The target was a bacterial acyl-CoA thioesterase.

Target sequence: MPLFSATYPIRFSDVDRAGILYYPRFLHYFHCCFEDFFDRGLGIPYNHLLDVERIGFPTVHMEVDYLAPLRFGDKVEITLGVEKLGTKSVTWMYTGTTSRENKPVQCVRAVLVTACLDMDSFKGRELPMKYRDLFNGFLVPDSHRTGFYKPVKG

Starting minibinder: SKIKITVEKDEDGNIKTLDMLITTDDGLEISVYLKRTRYDSGKIHDRAIVDVYVKNGDPEDPSAMIAKAAEKALDILN

Folding the sequences together gives this model.
Amino acid sequence: MPLFSATYPIRFSDVDRAGILYYPRFLHYFHCCFEDFFDRGLGIPYNHLLDVERIGFPTVHMEVDYLAPLRFGDKVEITLGVEKLGTKSVTWMYTGTTSRENKPVQCVRAVLVTACLDMDSFKGRELPMKYRDLFNGFLVPDSHRTGFYKPVKG
Amino acid sequence: SKIKITVEKDEDGNIKTLDMLITTDDGLEISVYLKRTRYDSGKIHDRAIVDVYVKNGDPEDPSAMIAKAAEKALDILN
């Protein structure tokens, strides 16, 4: 199954004085990719999820490996897949790559766990079957799982 | 809230690991682990692990706290 991908230019506002992407700003790019996944990958506007369906996916666990620096002027391709579908949570896999001398360079690898949240009660809820079915189409092969995340306890 | 920070340094005084535990008044514990590996070539690999734990009780939304904790911890590393 193909994974979802989107490419983002590294913004001047996200780099330090040496022109290197400040690591916490990767979370911003991951979130942009997550929103784009809903909008473009699933065809469901992310604000519809929050405002109409009243479902949220807050992050409750993250593990990030920063493997190579990104600089102003670089582009990063963020690839998003599903590592695990839980009853009330989803484990997402992110990778970020850039091109250098026409070769891919992996810059970042991450696992983020989101809870499935009822936006009216602010309590965890079961992932609706609609989204379970859609997310299942983006499961990564077991051989690509990171294996280092720890499930969130309620 | 209460914050505990433990830093481990290498022989040259550079930060090697950082452990941070944030305990909020509403019963969340946010654990941040950062590890920096510096290779002889000068290459740096960093790893961050952030968890939110909910103590026995009924706290509402840990997601905003985990995002803030991650940003704070990564600021300390840089």

Every structure and every effect on binding described here came from computation, not from experiment.

The first trial, S63D/L74F, gave a binder predicted to be tighter than the start. Both positions lay in the binder's helix. Ser63 had only grazed the target's Pro58 and Thr59, whereas Asp63 rested against Pro58 and hydrogen-bonded to the side chain and backbone of Thr59. Phe74 kept the leucine's contacts with target Pro24 and Tyr66 and added Tyr22 and Tyr23, a ring-rich patch that should suit an aromatic side chain. Binder Glu71 also engaged Tyr22. The credit could not be divided, and both mutations entered the baseline.

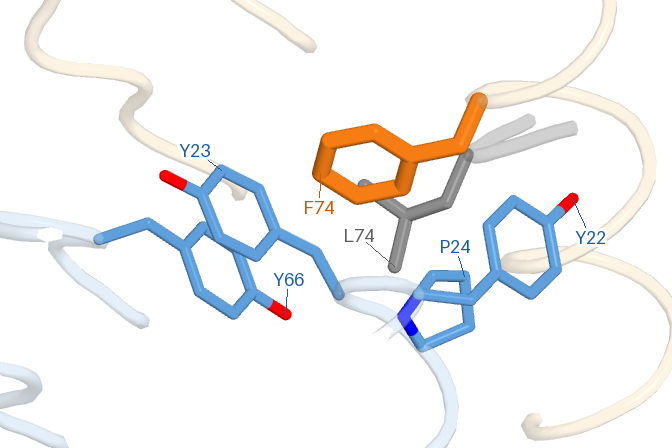
L74F beside target Tyr22, Tyr23, Pro24 and Tyr66, with the old side chain gray, the new one orange and target residues blue. Each close-up shows one of several predicted models, with close polar atoms joined by dashes; the description keeps to bonds found in a majority of the models.

The predicted affinity of H45I/I49M came out behind the baseline. These positions belonged to the binder's fourth strand, which paired with a target strand. Ile45 touched target Leu67 as the histidine had, and Met49 added target His61 to the existing contact with Glu63, but binder Phe74 lost Tyr66. Giving up a β-branched, strand-favoring residue at 49 may have hurt, though the pair left that open.

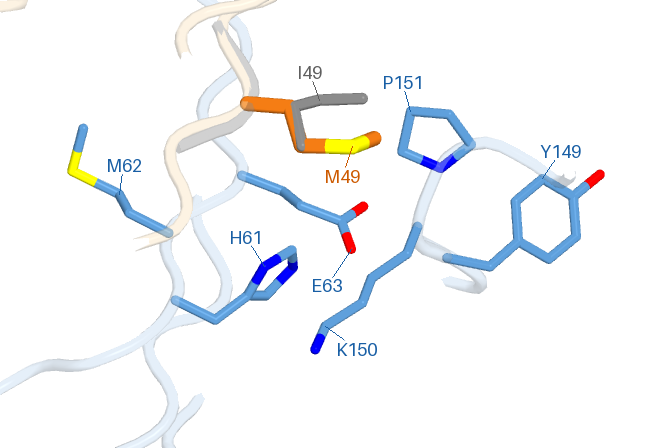
I49M with target His61, Met62, Glu63 and the Tyr149 to Pro151 segment.

For D46F/V50L, the model returned severely impaired binding. Both strand residues kept their backbone hydrogen bonds, to target Tyr66 and Met62 respectively, and Leu50 lay against Met62 as the valine had. Phe46 retained the aspartate's packing with target Tyr23 but not with Tyr66. So small a change in contacts did not explain so large a drop.

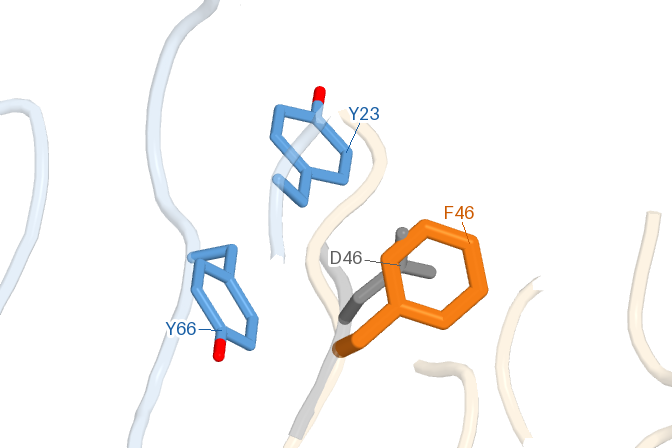
D46F next to target Tyr23 and Tyr66.

The computed interface of I49L/F74M was worse than the baseline's. Leu49 met target Glu63 just as isoleucine had. Met74 still reached target Tyr22, Tyr23 and Pro24 but let go of Tyr66. A flexible chain may have filled that patch less well than a flat ring, although Leu49 could have shared the blame.

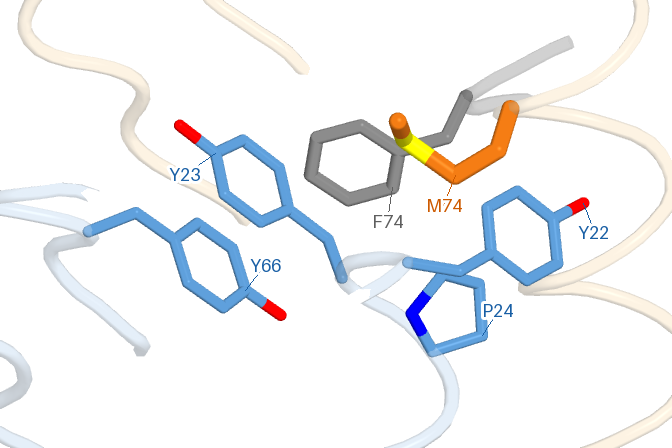
F74M among target Tyr22, Tyr23, Pro24 and Tyr66.

Judged against the baseline, the F74I variant's modelled hold on the target was looser. Ile74 kept only target Pro24, losing all three tyrosines. The pose shifted, and binder Glu71 parted from Tyr22. This single mutation showed that the phenylalanine mattered, probably because a shorter, branched side chain could not span the same surface.

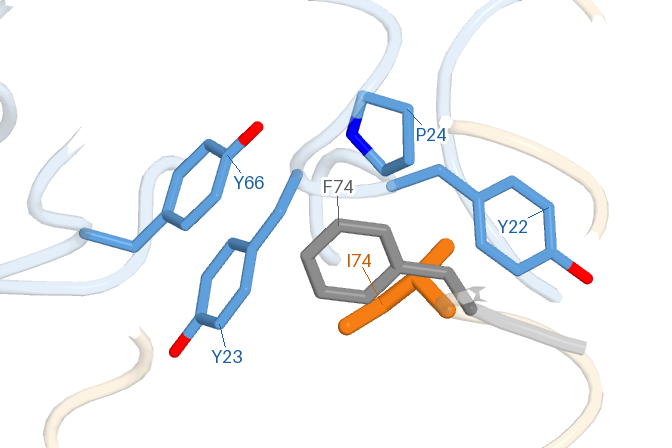
F74I with target Tyr22, Tyr23, Pro24 and Tyr66.

I49F was predicted to be affinity-lowering. The ring stayed on target Glu63 and extended to Tyr149, Lys150 and Pro151, while binder Val50 gained a backbone hydrogen bond to target His61. The added contacts did not account for the result. Methionine, leucine and phenylalanine all lack isoleucine's β-branch, so a preference for that shape in the strand was one possible reading.

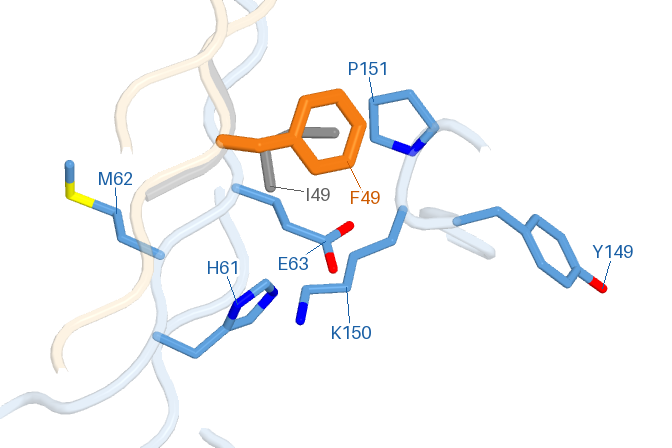
I49F with target His61 to Glu63 and Tyr149 to Pro151.

D58F gave a binder expected to be far tighter than the baseline. In this binder loop, Asp58 had formed a salt bridge with target Lys123 in the starting design, but in the baseline it merely leaned on Phe122. Phe58 packed against target Pro58, Val60, Leu117 and Phe122, and its backbone hydrogen-bonded to that of Phe122. Such a hydrophobic cluster presumably buried a ring much more readily than a carboxylate, which is costly to strip of water. The mutation was carried forward.

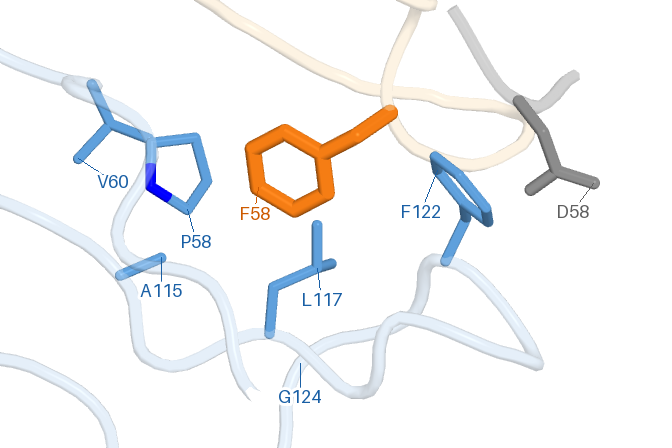
D58F, with the old binder laid onto the new pose, near target Pro58, Val60, Ala115, Leu117 and Phe122.

The computed affinity of D46E/R47Y fell far behind the new baseline. Binder Asp46 had contacted target Tyr23 and Tyr66, and Arg47 had made salt bridges to Glu63 and Asp65 while touching Phe148. Their replacements only brushed Tyr23 and Tyr66, respectively. The pose moved, and target Val64 now paired with the backbone of binder Ile49 instead of Ala48, suggesting that the strand had slipped out of register. Neither mutation could be singled out.

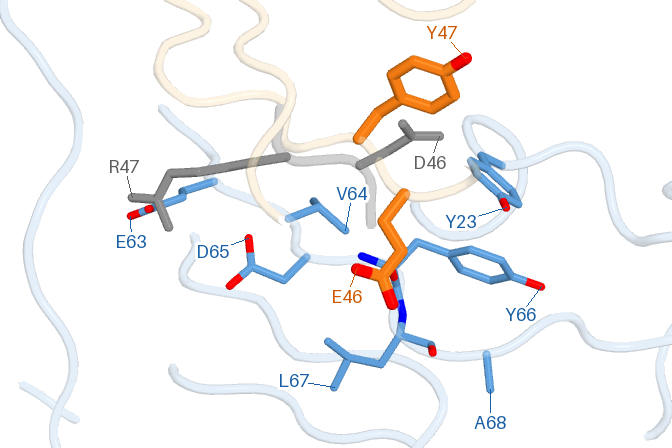
D46E/R47Y alongside target Tyr23 and Glu63 to Ala68.

For A48P, the model indicated greatly impaired binding. Binder Ala48 had made a backbone hydrogen bond with target Val64, and with proline there the complex could not be placed reliably. Proline lacks an amide hydrogen and restricts the backbone, so it probably disrupted the strand pairing.

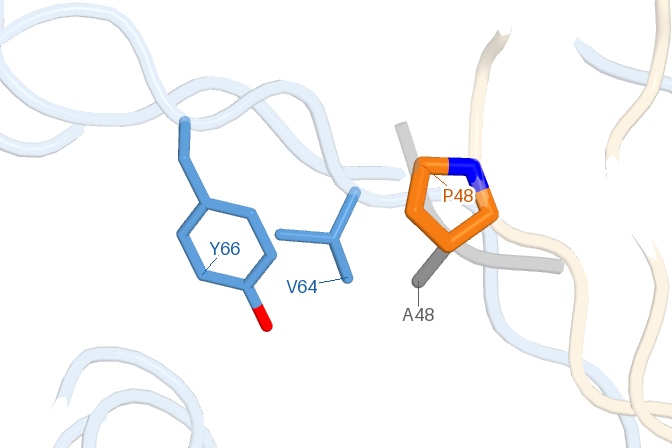
A48P with target Val64 and Tyr66.

The predicted interface of A48Y was about equal to the baseline's. Tyr48 preserved the backbone bond to target Val64 and added packing with Tyr23 and Tyr66, but binder Phe74 lost its own contact with Tyr66. One contact may simply have been traded for another, and the baseline kept alanine.

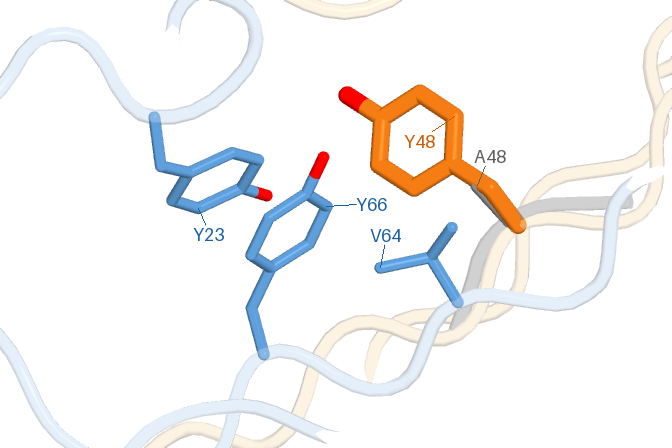
A48Y near target Tyr23, Val64 and Tyr66.

With I66V, the modelled hold on the target was neither appreciably firmer nor looser. Ile66, in the binder's helix, had rested on target Thr59, while the shorter valine only skimmed Leu27, Thr59 and Met62. That packing apparently contributed little, and the baseline was unchanged.

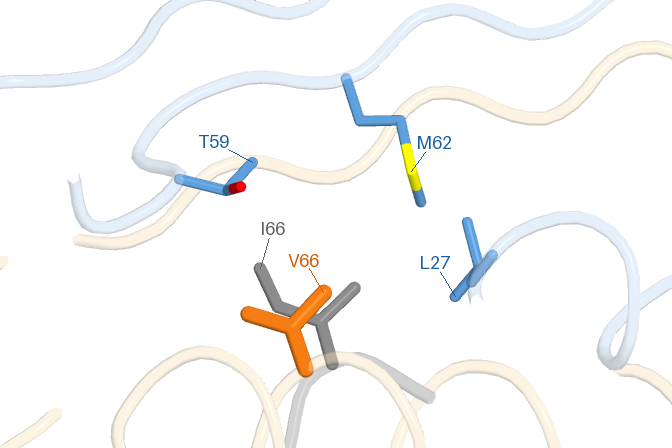
I66V with target Leu27, Thr59 and Met62.

V52I/F58D was predicted to be strongly affinity-lowering. On the binder's strand, Ile52 kept the backbone bond to target Val60 but lost the valine's packing there. Asp58 retained only Phe122 of the target's hydrophobic cluster, and binder Ala70 drew away from target Pro24. Since D58F alone had brought a large predicted gain, its reversal was the likely main cause, leaving the effect of V52I unresolved.

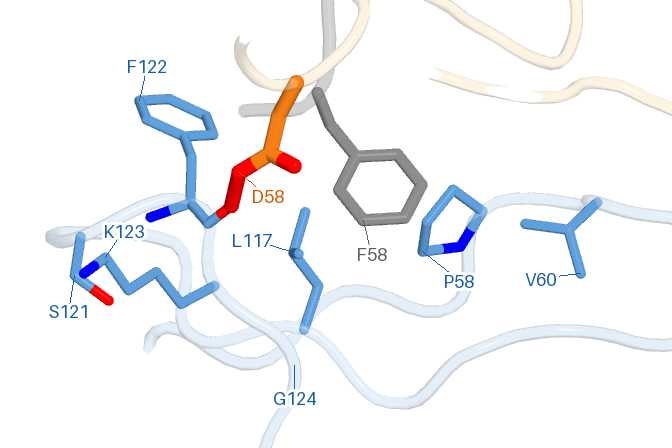
F58D beside target Pro58, Val60, Leu117, Phe122 and Lys123.

R47A/D63N gave a binder predicted to be looser than the baseline. Ala47 lost the salt bridges to target Glu63 and Asp65. Asn63 kept the hydrogen bonds to target Thr59, added one to His31, and packed with His31, Phe57 and Pro58. The pose shifted, with binder Ile44 replacing Asp46 as the backbone partner of target Tyr66.

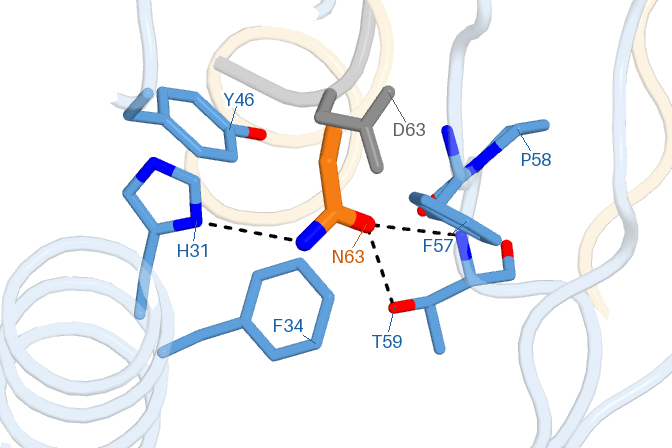
D63N, with the old binder laid onto the new pose, near target His31, Phe57, Pro58 and Thr59.

The predicted affinity of R47A alone came out far behind the baseline. The salt bridges and the contact with target Phe148 vanished, leaving alanine in faint contact with Met62 and Glu63, and binder Ile44 again took over the pairing with Tyr66. The arginine thus seemed to fix the strand's register by engaging the target's acidic pair. The milder loss in the preceding trial suggested that Asn63 had partly compensated in the shifted pose.

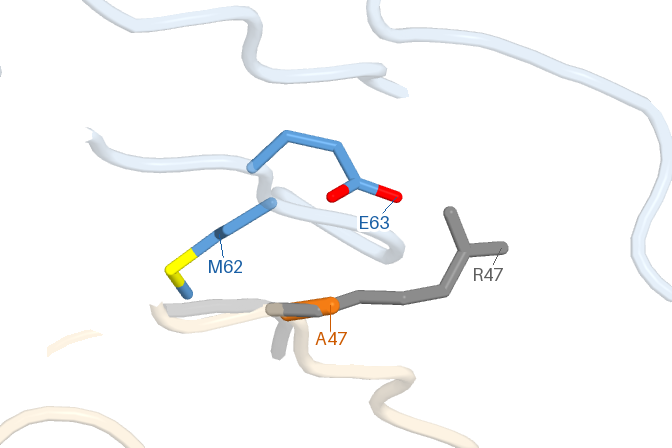
R47A, with the old binder laid onto the new pose, beside target Met62 and Glu63.

For A48L, the model returned improved binding. Leu48 made the same backbone bond to target Val64 as alanine, while binder Ala70 lost its packing with target Pro24, and binder Glu71 and Phe74 lost theirs with Tyr22. The contacts did not explain the gain, though leucine may have steadied the strand without tyrosine's bulk. The mutation joined the baseline.

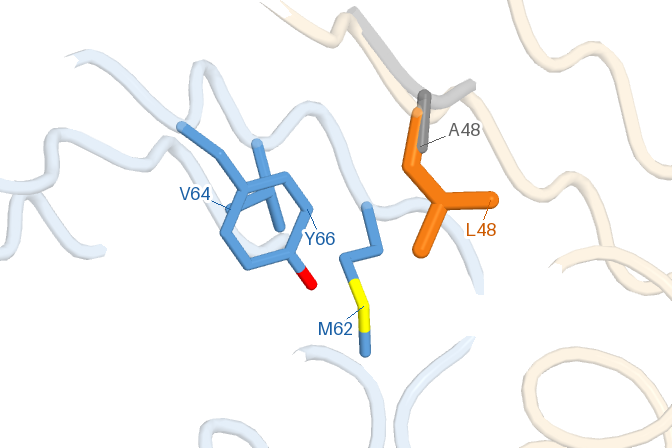
A48L with target Met62, Val64 and Tyr66.

The computed interface of F74P was far worse than that baseline's. Pro74 still touched target Tyr23 and Pro24 but not Tyr66. Binder Asp63 lost its hydrogen bond to the side chain of target Thr59, and new contacts from binder His45, Asp46 and Asp63 did not make up the difference. Besides removing the aromatic ring, proline probably distorted the helix.

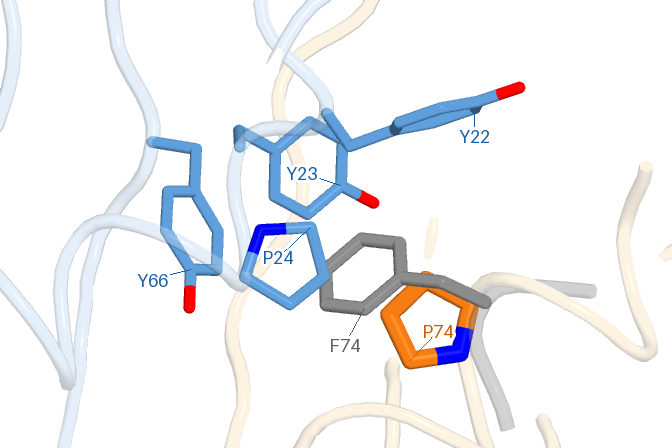
F74P among target Tyr22, Tyr23, Pro24 and Tyr66.

The best design overall carried A48L/D58F/S63D/L74F. It had a confidently modelled interface and was predicted to bind far better than the start.

Final sequence: SKIKITVEKDEDGNIKTLDMLITTDDGLEISVYLKRTRYDSGKIHDRLIVDVYVKNGFPEDPDAMIAKAAEKAFDILN

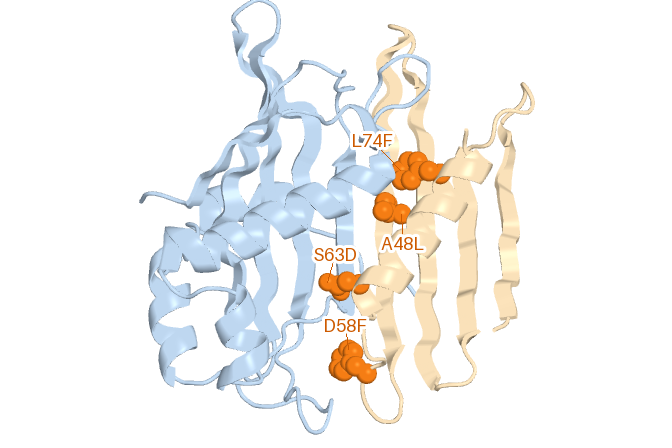
The final complex, with the target pale blue, the binder pale orange and the side chains of A48L/D58F/S63D/L74F as orange spheres.

The predictions favored a binder whose strand, through residues 46, 48, 50 and 52, paired with the target's backbone from Tyr66 to Val60, with arginine at 47 facing the target's acidic Glu63 and Asp65. Along that strand they preferred leucine at 48 and isoleucine at 49. Asp46, Val50 and Val52 looked worth keeping, though each was changed only alongside another mutation. They also favored two binder phenylalanines, one at 58 in the hydrophobic cluster around target Val60 and Leu117, and one at 74 against target Tyr23, Pro24 and Tyr66. A hydrogen-bonding residue at binder position 63 appeared to suit target Thr59, although the benefit of Asp63 was never isolated, and position 66 tolerated valine. The predictions disfavored proline at 48 or 74, aspartate at 58, aliphatic replacements for Phe74, loss of Arg47, and a bulky ring at 49 even when it touched more of the target.